# Mutational analysis of a minibinder against the carbamoyl phosphate synthase small chain

The target was the glutamine amidotransferase type-1 domain of the carbamoyl phosphate synthase small chain from *Polynucleobacter necessarius* subsp. *necessarius*.

Target sequence: KVVAYDFGVKRNILRMLTERGCQLTVVPAQTTAAEVLAMNPDGVFFSNGPGDPGPCDYAIAAAKEIIEKGVPTFGICLGHQIMGLAAGAKTLKMKFGHHGANHPVKDLDTGRVAITSQNHGFAVDANTLPDNIRVTHVSLFDGSLQGLAWKDKPELCFQGHPEASPGPHDIAYLFDRFVELMNAASKK

Starting binder sequence: SRRAMRRLIRELIEVVRQFHRYDPGMTEADLREVIRLLVRRIRRGVFVREDLENHRAQLEAYKAQ

The predicted pose of the binder on its target:
């Protein structure tokens, strides 16, 4: 049971979740954490979307509360940035940004290199991460932050588009990781 | 064409080597793997000249920091 925030969510992201057995409830971007938690979700998803994450006050507040409750949470692109802000980190506007397919990213947990699709002009500033957050992925072109996980909670996120259509799908395994986190949490 | 593909591969390798030169976090193993994966994508026709030009622009932006 996954509640997905809609910031302009791509159909392919929803398909990737349902293909892995998730039952989805899609909610508006301004839905409160209390409303989401009342649905008793196994996990929460913060979708891709356009624009600057800074003005997303409602979504940031919701993500903070949901994460503090320990509900498994996954975020992509805009959702990744919202989760970073919810943790107390800051974003920065990139001079050039990352736009296009064929961007190499390294998974620091496995050493795996993945070719990703990127389309963002803002990034979470790695220098502002609180101690309970670890960097899981970095760009091999400029070292910029691409993935985060919480050391003490079942939370992860990724800047790139693992759902890419068209484009590379090397990072799609993150959807499997999210399912694994939800399964582990439900067994408690 | 095969000649155009070989030139694209050579140019890609040089661009990635320049990223490696400027990015202290990219190891020699990372360099080899990036080249391997991107050359594979060239051979499959999903990495084209426009993609290389985009990488060159990113390299120049990184150098300007």
């Amino acid at each position: 049971k996954v509640v997905a925030y809609d910031f302009g969510v791509k159909r392919n992201i929803l398909r990737m979740l349902t293909e892995r057995g998730c039952q989805l409830t899609v909610v508006p971007a301004q839905t409160t954490a209390a409303e989401v938690l009342a649905m008793n979700p196994d996990g929460v998803f913060f979708s891709n979307g356009p624009g600057d994450p800074g003005p997303c006050d409602y979504a940031i507040a919701a993500a903070k509360e949901i994460i503090e409750k320990g509900v498994p949470t996954f975020g992509i692109c805009l959702g990744h940035q919202i989760m970073g802000l919810a943790a107390g980190a800051k974003t920065l506007k990139m001079k050039f940004g990352h736009h296009g397919a064929n961007h190499p990213v390294k998974d620091l947990d496995t050493g795996r290199v993945a070719i990703t699709s990127q389309n963002h002009g803002f990034a979470v500033d790695a220098n502002t991460l609180p101690d309970n957050i670890r960097v899981t992925h970095v760009s091999l072109f400029d070292g910029s932050l691409q993935g985060l996980a919480w050391k003490d909670k079942p939370e992860l996120c990724f800047q790139g588009h693992p759902e890419a259509s068209p484009g590379p799908h090397d990072i799609a395994y993150l959807f499997d990781r999210f399912v694994e986190l939800m399964n582990a949490a439900s067994k408690k | 064409s095969r000649r155009a593909m070989r030139r694209l591969i050579r140019e890609l390798i040089e661009v990635v080597r320049q990223f490696h030169r400027y990015d202290p976090g990219m190891t020699e193993a990372d360099l080899r793997e990036v080249i391997r994966l991107l050359v594979r994508r060239i051979r499959r026709g999903v990495f084209v000249r426009e993609d290389l030009e985009n990488h060159r622009a990113q390299l120049e932006a990184y150098k300007a920091q």

All structures and binding effects described here were computed, and none was measured experimentally.

## Helices 2 and 3 and the loop beside target Leu140

The variant p.Met26Phe/p.His55Asn/p.Gln58His left predicted binding about level with the starting design, which remained the baseline. Binder loop residue 26 rested on target Leu140 with either hydrophobic side chain. On helix 3, Asn55 lost histidine's hydrogen bond to the target Asn102 backbone, while position 58 switched its hydrogen bond from target His103 to Asp142. Gains and losses may have cancelled.

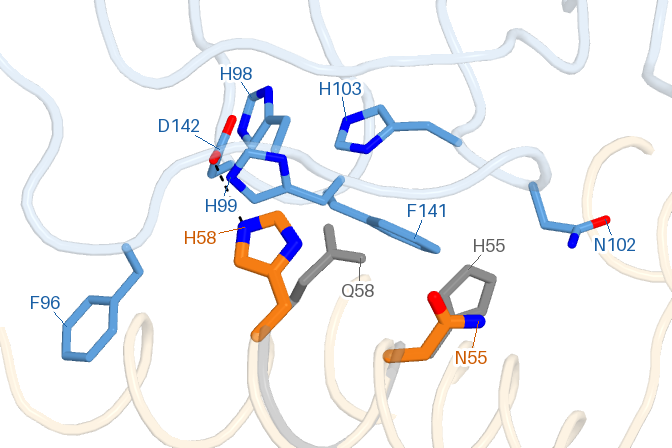
Mutations p.Gln58His/p.His55Asn near target Asn102, His103, Phe141 and Asp142, with old side chains gray, new ones orange and target residues blue. Dashes in these pictures mark polar contacts in a single prediction; a bond that most other predictions lack is treated as absent in the text.

With p.Asp30Gln/p.Asn54Tyr/p.Tyr62Asn, predicted binding was weaker. Neutralizing Asp30 on helix 2 removed its salt bridge to target Lys106 and its contact with Leu140, a plausible cost. Binder Asp23 took up a salt bridge to that lysine, and Tyr54 spread across target Phe96, His99 and Gly100, but these gains apparently fell short.

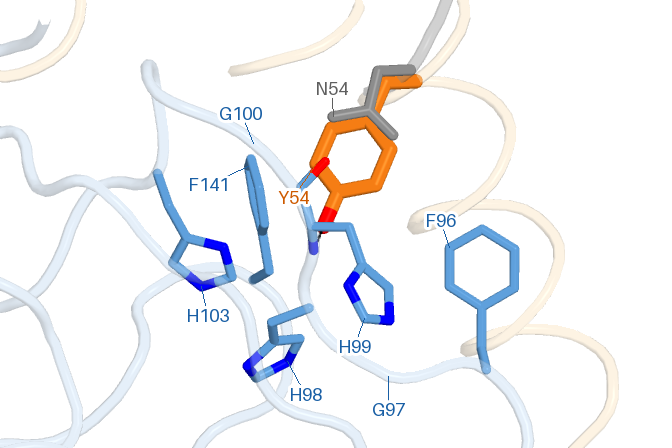
Mutation p.Asn54Tyr beside target Phe96, His99 and Gly100.

The combination p.Met26Trp/p.Val34Met/p.Ala64Asp came out behind in the prediction. Trp26 added a hydrogen bond to the target Leu140 backbone, Met34 on helix 2 reached beyond target Pro104 to Leu140, and Asp64 only grazed target Lys95. Binder Asp30 lost contact with target Leu140, suggesting that the larger side chains crowded this patch.

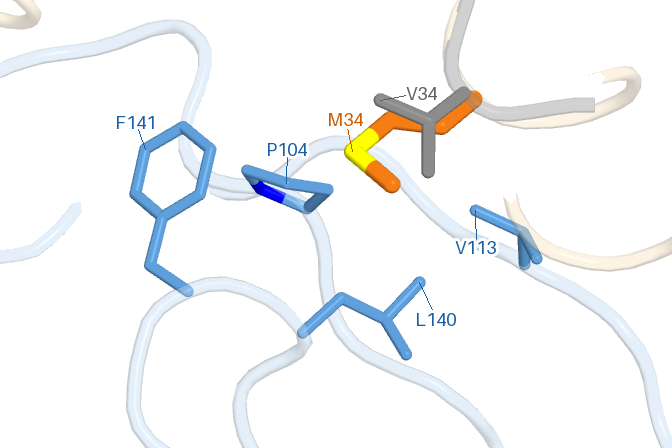
Mutation p.Val34Met beside target Pro104, Val113 and Leu140.

For p.Arg41Gln/p.Asp51Gln/p.Asn54Asp, the modelled interaction got slightly weaker. Both glutamines kept hydrogen bonds to target Asn102, but Gln41 on helix 2 lacked arginine's reach to target Ile115 and Pro168. Asp54 lost the hydrogen bond to the target His99 backbone, perhaps because a carboxylate cannot donate one as an amide can.

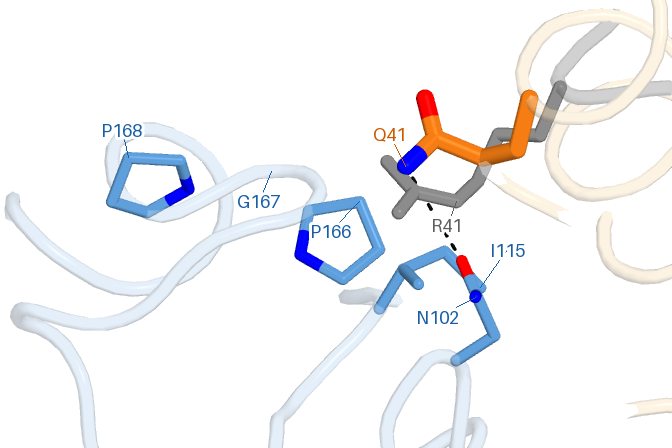
Mutation p.Arg41Gln near target Asn102, Ile115 and Pro168.

## The binder loops and the strand bearing target Val113 and Ile115

Introducing p.Asp23Asn/p.Val46Leu/p.Phe47Tyr was predicted to boost binding, and this variant became the baseline. Where Asp23 had only skirted the target, Asn23 hydrogen-bonded to the backbone of target Leu140 and lay against Phe141. A neutral amide may also have sat better than an acid near target Asp142. In the other binder loop, the Leu46 backbone gained a hydrogen bond to target Asn102, which Tyr47 contacted as phenylalanine had. No single mutation could be credited.

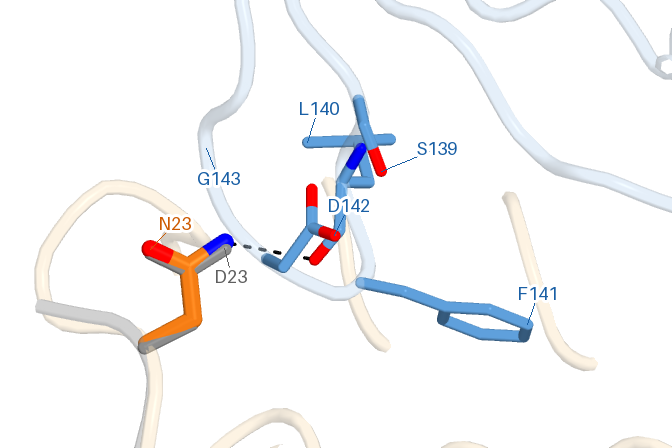
Mutation p.Asp23Asn beside target Leu140, Phe141 and Asp142.

Predicted binding was essentially unchanged by p.Leu31Ala/p.Leu37Ile/p.Tyr62Leu, which was not kept. Position 31 had no lasting target contact either way. Ile37 covered target Val113 and Ile115 as leucine had, suggesting that either shape suited this hydrophobic patch, and Leu62 preserved the contact with target Asp142.

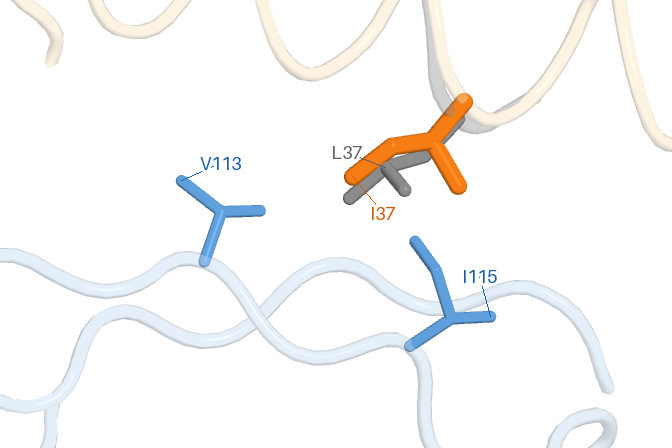
Mutation p.Leu37Ile with target Val113 and Ile115.

The variant p.Asn23Met/p.Leu37Lys/p.Arg41Val was less likely to bind, by the model. Met23 gave up the hydrogen bond to the target Leu140 backbone, and Val41 the one to target Asn102. Lys37 formed a salt bridge with target Asp170 but brought its positive charge near target Arg112. The lost hydrogen bonds and possible repulsion may have outweighed the new pairing.

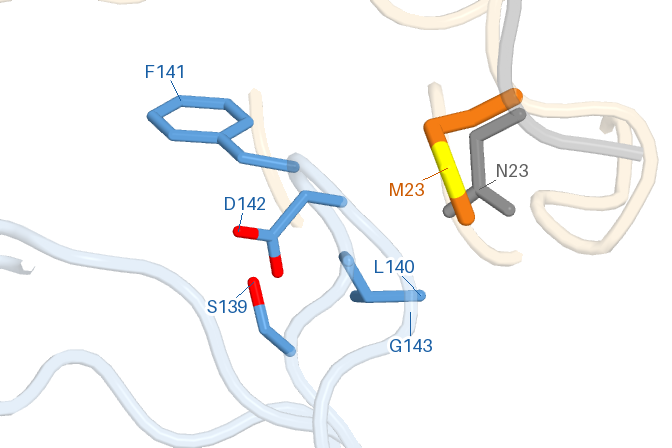
Mutation p.Asn23Met near target Leu140, Phe141, Asp142 and Gly143.

## Helix 1 and the helix 3 face toward target Phe96 and Phe141

Mutations p.Ser1Gly/p.Arg6Leu/p.Gln18Glu made no appreciable difference to predicted binding, and the baseline stood. These positions, at the N terminus and on helix 1, made no steady contact with the target before or after.

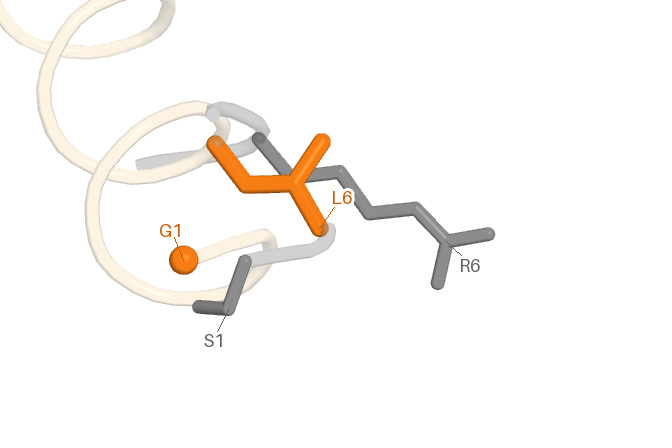
Mutations p.Ser1Gly/p.Arg6Leu, with no target residue close enough to be drawn.

With p.Leu12Met/p.His55Gln/p.Ala57Arg, the design came out slightly ahead in the prediction and became the baseline. Gln55 kept histidine's hydrogen bond to the backbone of target Asn102 and its contact with Phe141, though it no longer packed against Asn102. Positions 12 and 57 had no steady target partner in either design, so the contacts did not explain the gain.

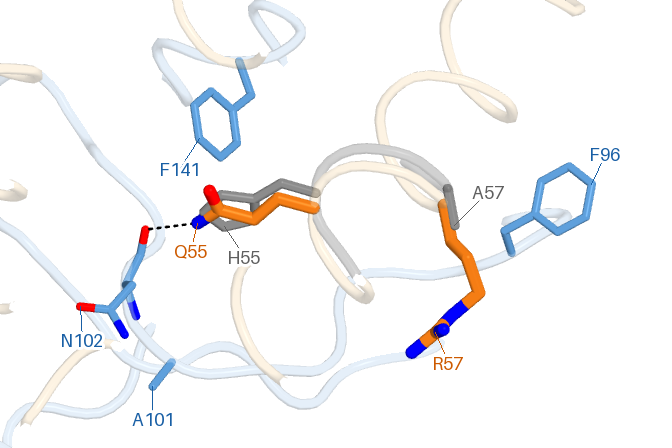
Mutations p.His55Gln/p.Ala57Arg near target Phe96, Asn102 and Phe141.

For p.Ile13Arg/p.Leu37Ile/p.Gln58His, predicted binding was slightly stronger, and all three mutations were carried forward. Gln58 had only brushed the target in the preceding baseline, whereas His58 met target Phe96 and Phe141 and hydrogen-bonded to Asp142. A polar ring plausibly suited this aromatic and acidic site, although it had brought no net gain alongside p.Met26Phe/p.His55Asn. Arg13 stayed clear of the target, and Ile37 kept leucine's partners.

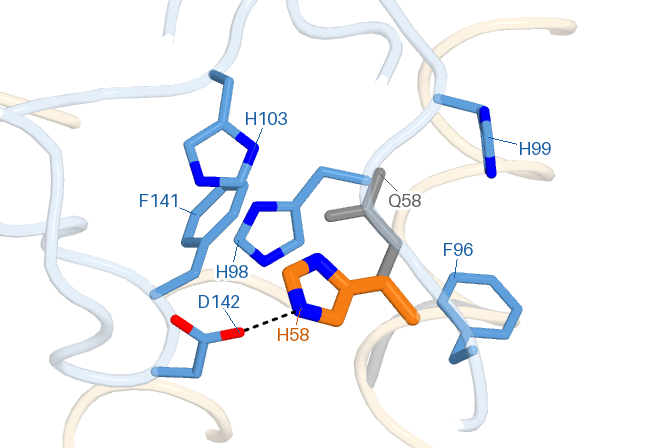
Mutation p.Gln58His among target Phe96, Phe141 and Asp142.

## Helix 2 against target Val113, Ile115 and His169

The variant p.Met12Leu/p.Ile37Leu/p.Tyr62Leu roughly matched the baseline in the prediction and was not adopted. Leu37 held target Val113 and Ile115 but lost His169, while its neighbour, binder Leu38, regained target Ile115, possibly compensating. Position 12 remained off the interface, and Leu62 still touched target Asp142.

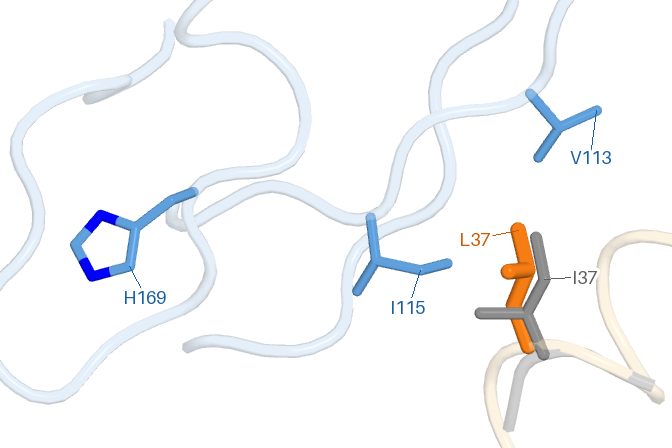
Mutation p.Ile37Leu with target Val113, Ile115 and His169.

Introducing p.Phe19Trp/p.Ile37Thr/p.Tyr62Ile was predicted to diminish binding. The smaller, polar Thr37 lost target Val113, and Ile62 scarcely reached target Asp142. On helix 1, Trp19 touched target Asp142 as well as Phe141, but binder His58 lost its own contact with that phenylalanine. Poorer hydrophobic packing was one possible cause.

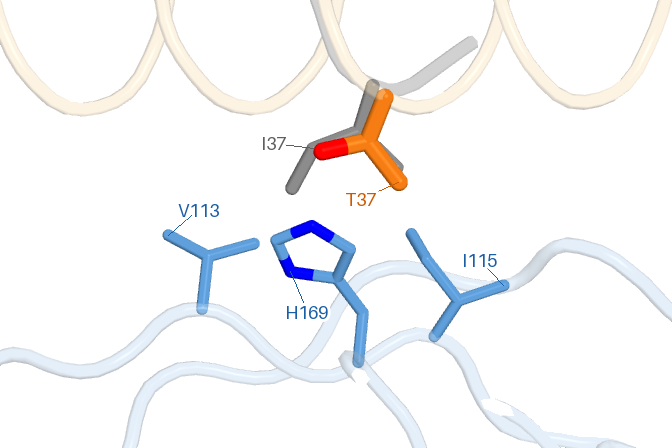
Mutation p.Ile37Thr with target Val113, Ile115 and His169.

## The network around target Asn102

The modelled interaction held steady with p.Gln55His/p.Arg57Ala/p.Tyr62Leu, leaving the baseline in place. His55 hydrogen-bonded to the backbone of target Ala101 as well as Asn102, perhaps offsetting the looser contact of binder positions 57 and 58 with target Phe96.

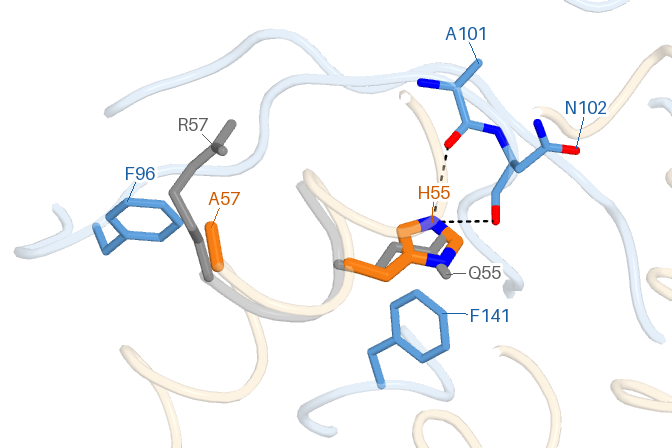
Mutations p.Gln55His/p.Arg57Ala near target Phe96, Ala101, Asn102 and Phe141.

The combination p.Tyr47Phe/p.Gln55His/p.Tyr62Leu was about as likely to bind as the baseline, by the model, and was not retained. Phe47 still lay against target Asn102, suggesting that the tyrosine hydroxyl mattered little. His55 maintained the hydrogen bond to the same residue's backbone.

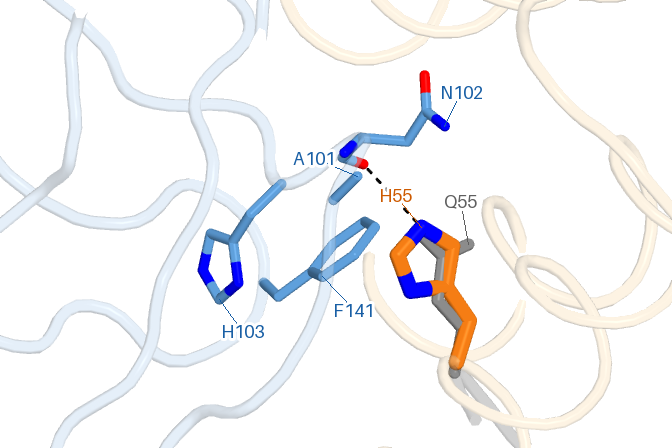
Mutation p.Gln55His beside target Asn102, His103 and Phe141.

With p.Gly25Met/p.Arg41Thr/p.Tyr62Arg, the design came out behind in the prediction. Loop residue Met25 reached target Val138, but the short Thr41 lost the hydrogen bond to target Asn102 and most contact with Ile115. Arg62 made no salt bridge with target Asp142 and only skimmed it. The loss of arginine's reach at position 41 may again have contributed.

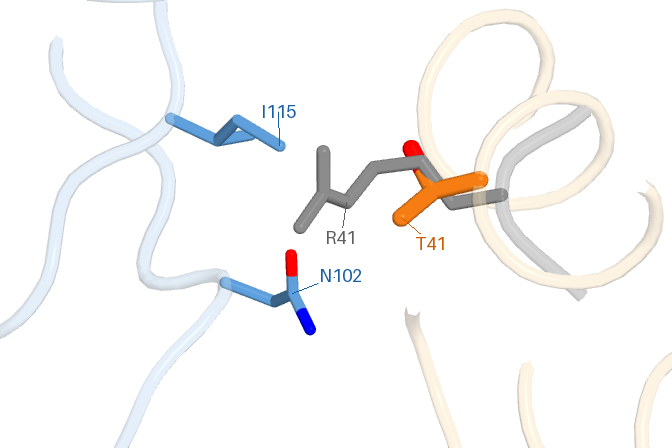
Mutation p.Arg41Thr near target Asn102 and Ile115.

For p.Asp30Val/p.Leu38Tyr/p.Asn54Gln, predicted binding was far weaker. Val30 could not form the salt bridge to target Lys106, while Gln54 retained the hydrogen bond to the target His99 backbone. Tyr38 on helix 2 gained a hydrogen bond to the backbone of target Asn102 and contacts with Ile115 and Phe141. Its bulk may have disturbed the fit and compounded the lost charge pair, but the contacts did not fully explain so large a drop.

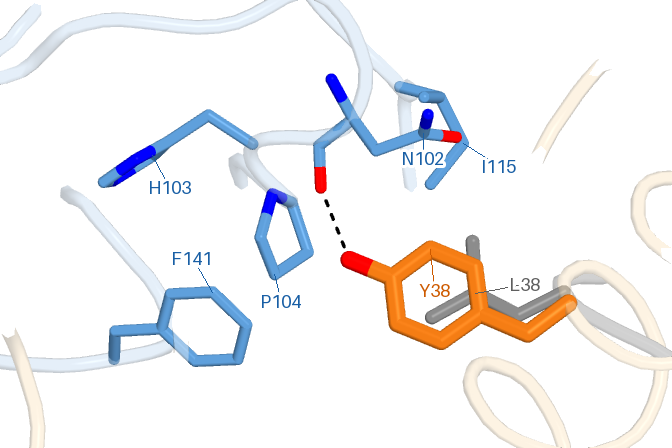
Mutation p.Leu38Tyr among target Asn102, Pro104, Ile115 and Phe141.

## The whole interface

The best design carried p.Leu12Met/p.Ile13Arg/p.Asp23Asn/p.Leu37Ile/p.Val46Leu/p.Phe47Tyr/p.His55Gln/p.Ala57Arg/p.Gln58His. It came out far ahead of the starting design in the prediction, and its interface was modelled with moderate confidence.

Final binder sequence: SRRAMRRLIREMREVVRQFHRYNPGMTEADLREVIRILVRRIRRGLYVREDLENQRRHLEAYKAQ

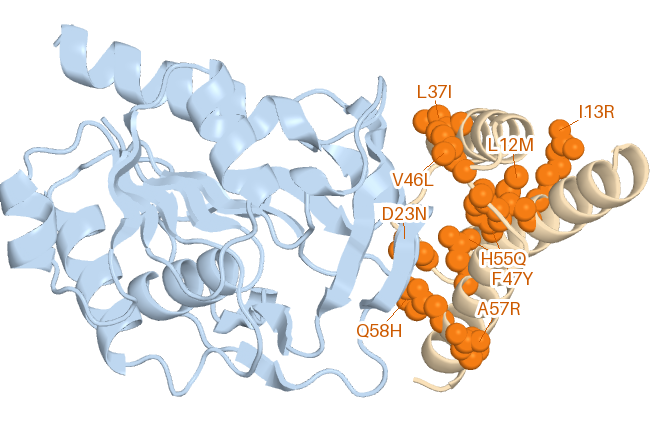
The final complex, with the target pale blue, the binder pale orange and side chains that differ from the start as orange spheres.

Because mutations always came in groups, the preferences of individual positions were inferred. The predictions favored a binder that surrounded target Asn102 with hydrogen-bonding partners: a long Arg41, Asp51, the backbone of residue 46, and glutamine or histidine at 55, with an aromatic ring alongside at 47. They also favored asparagines at 23 and 54 for the backbones of target Leu140 and His99, an acid at 30 opposite target Lys106 and, more tentatively, histidine at 58 against target Phe96, Phe141 and Asp142. Leucine or isoleucine at 37 covered target Val113 and Ile115, and tyrosine or leucine served at 62.

The predictions argued against shortening Arg41, neutralizing Asp30, replacing Asn54, placing a polar or charged side chain at 37, or enlarging the hydrophobic residues at 19, 34 and 38. Bulkier side chains often added contacts in variants whose predicted binding nevertheless fell.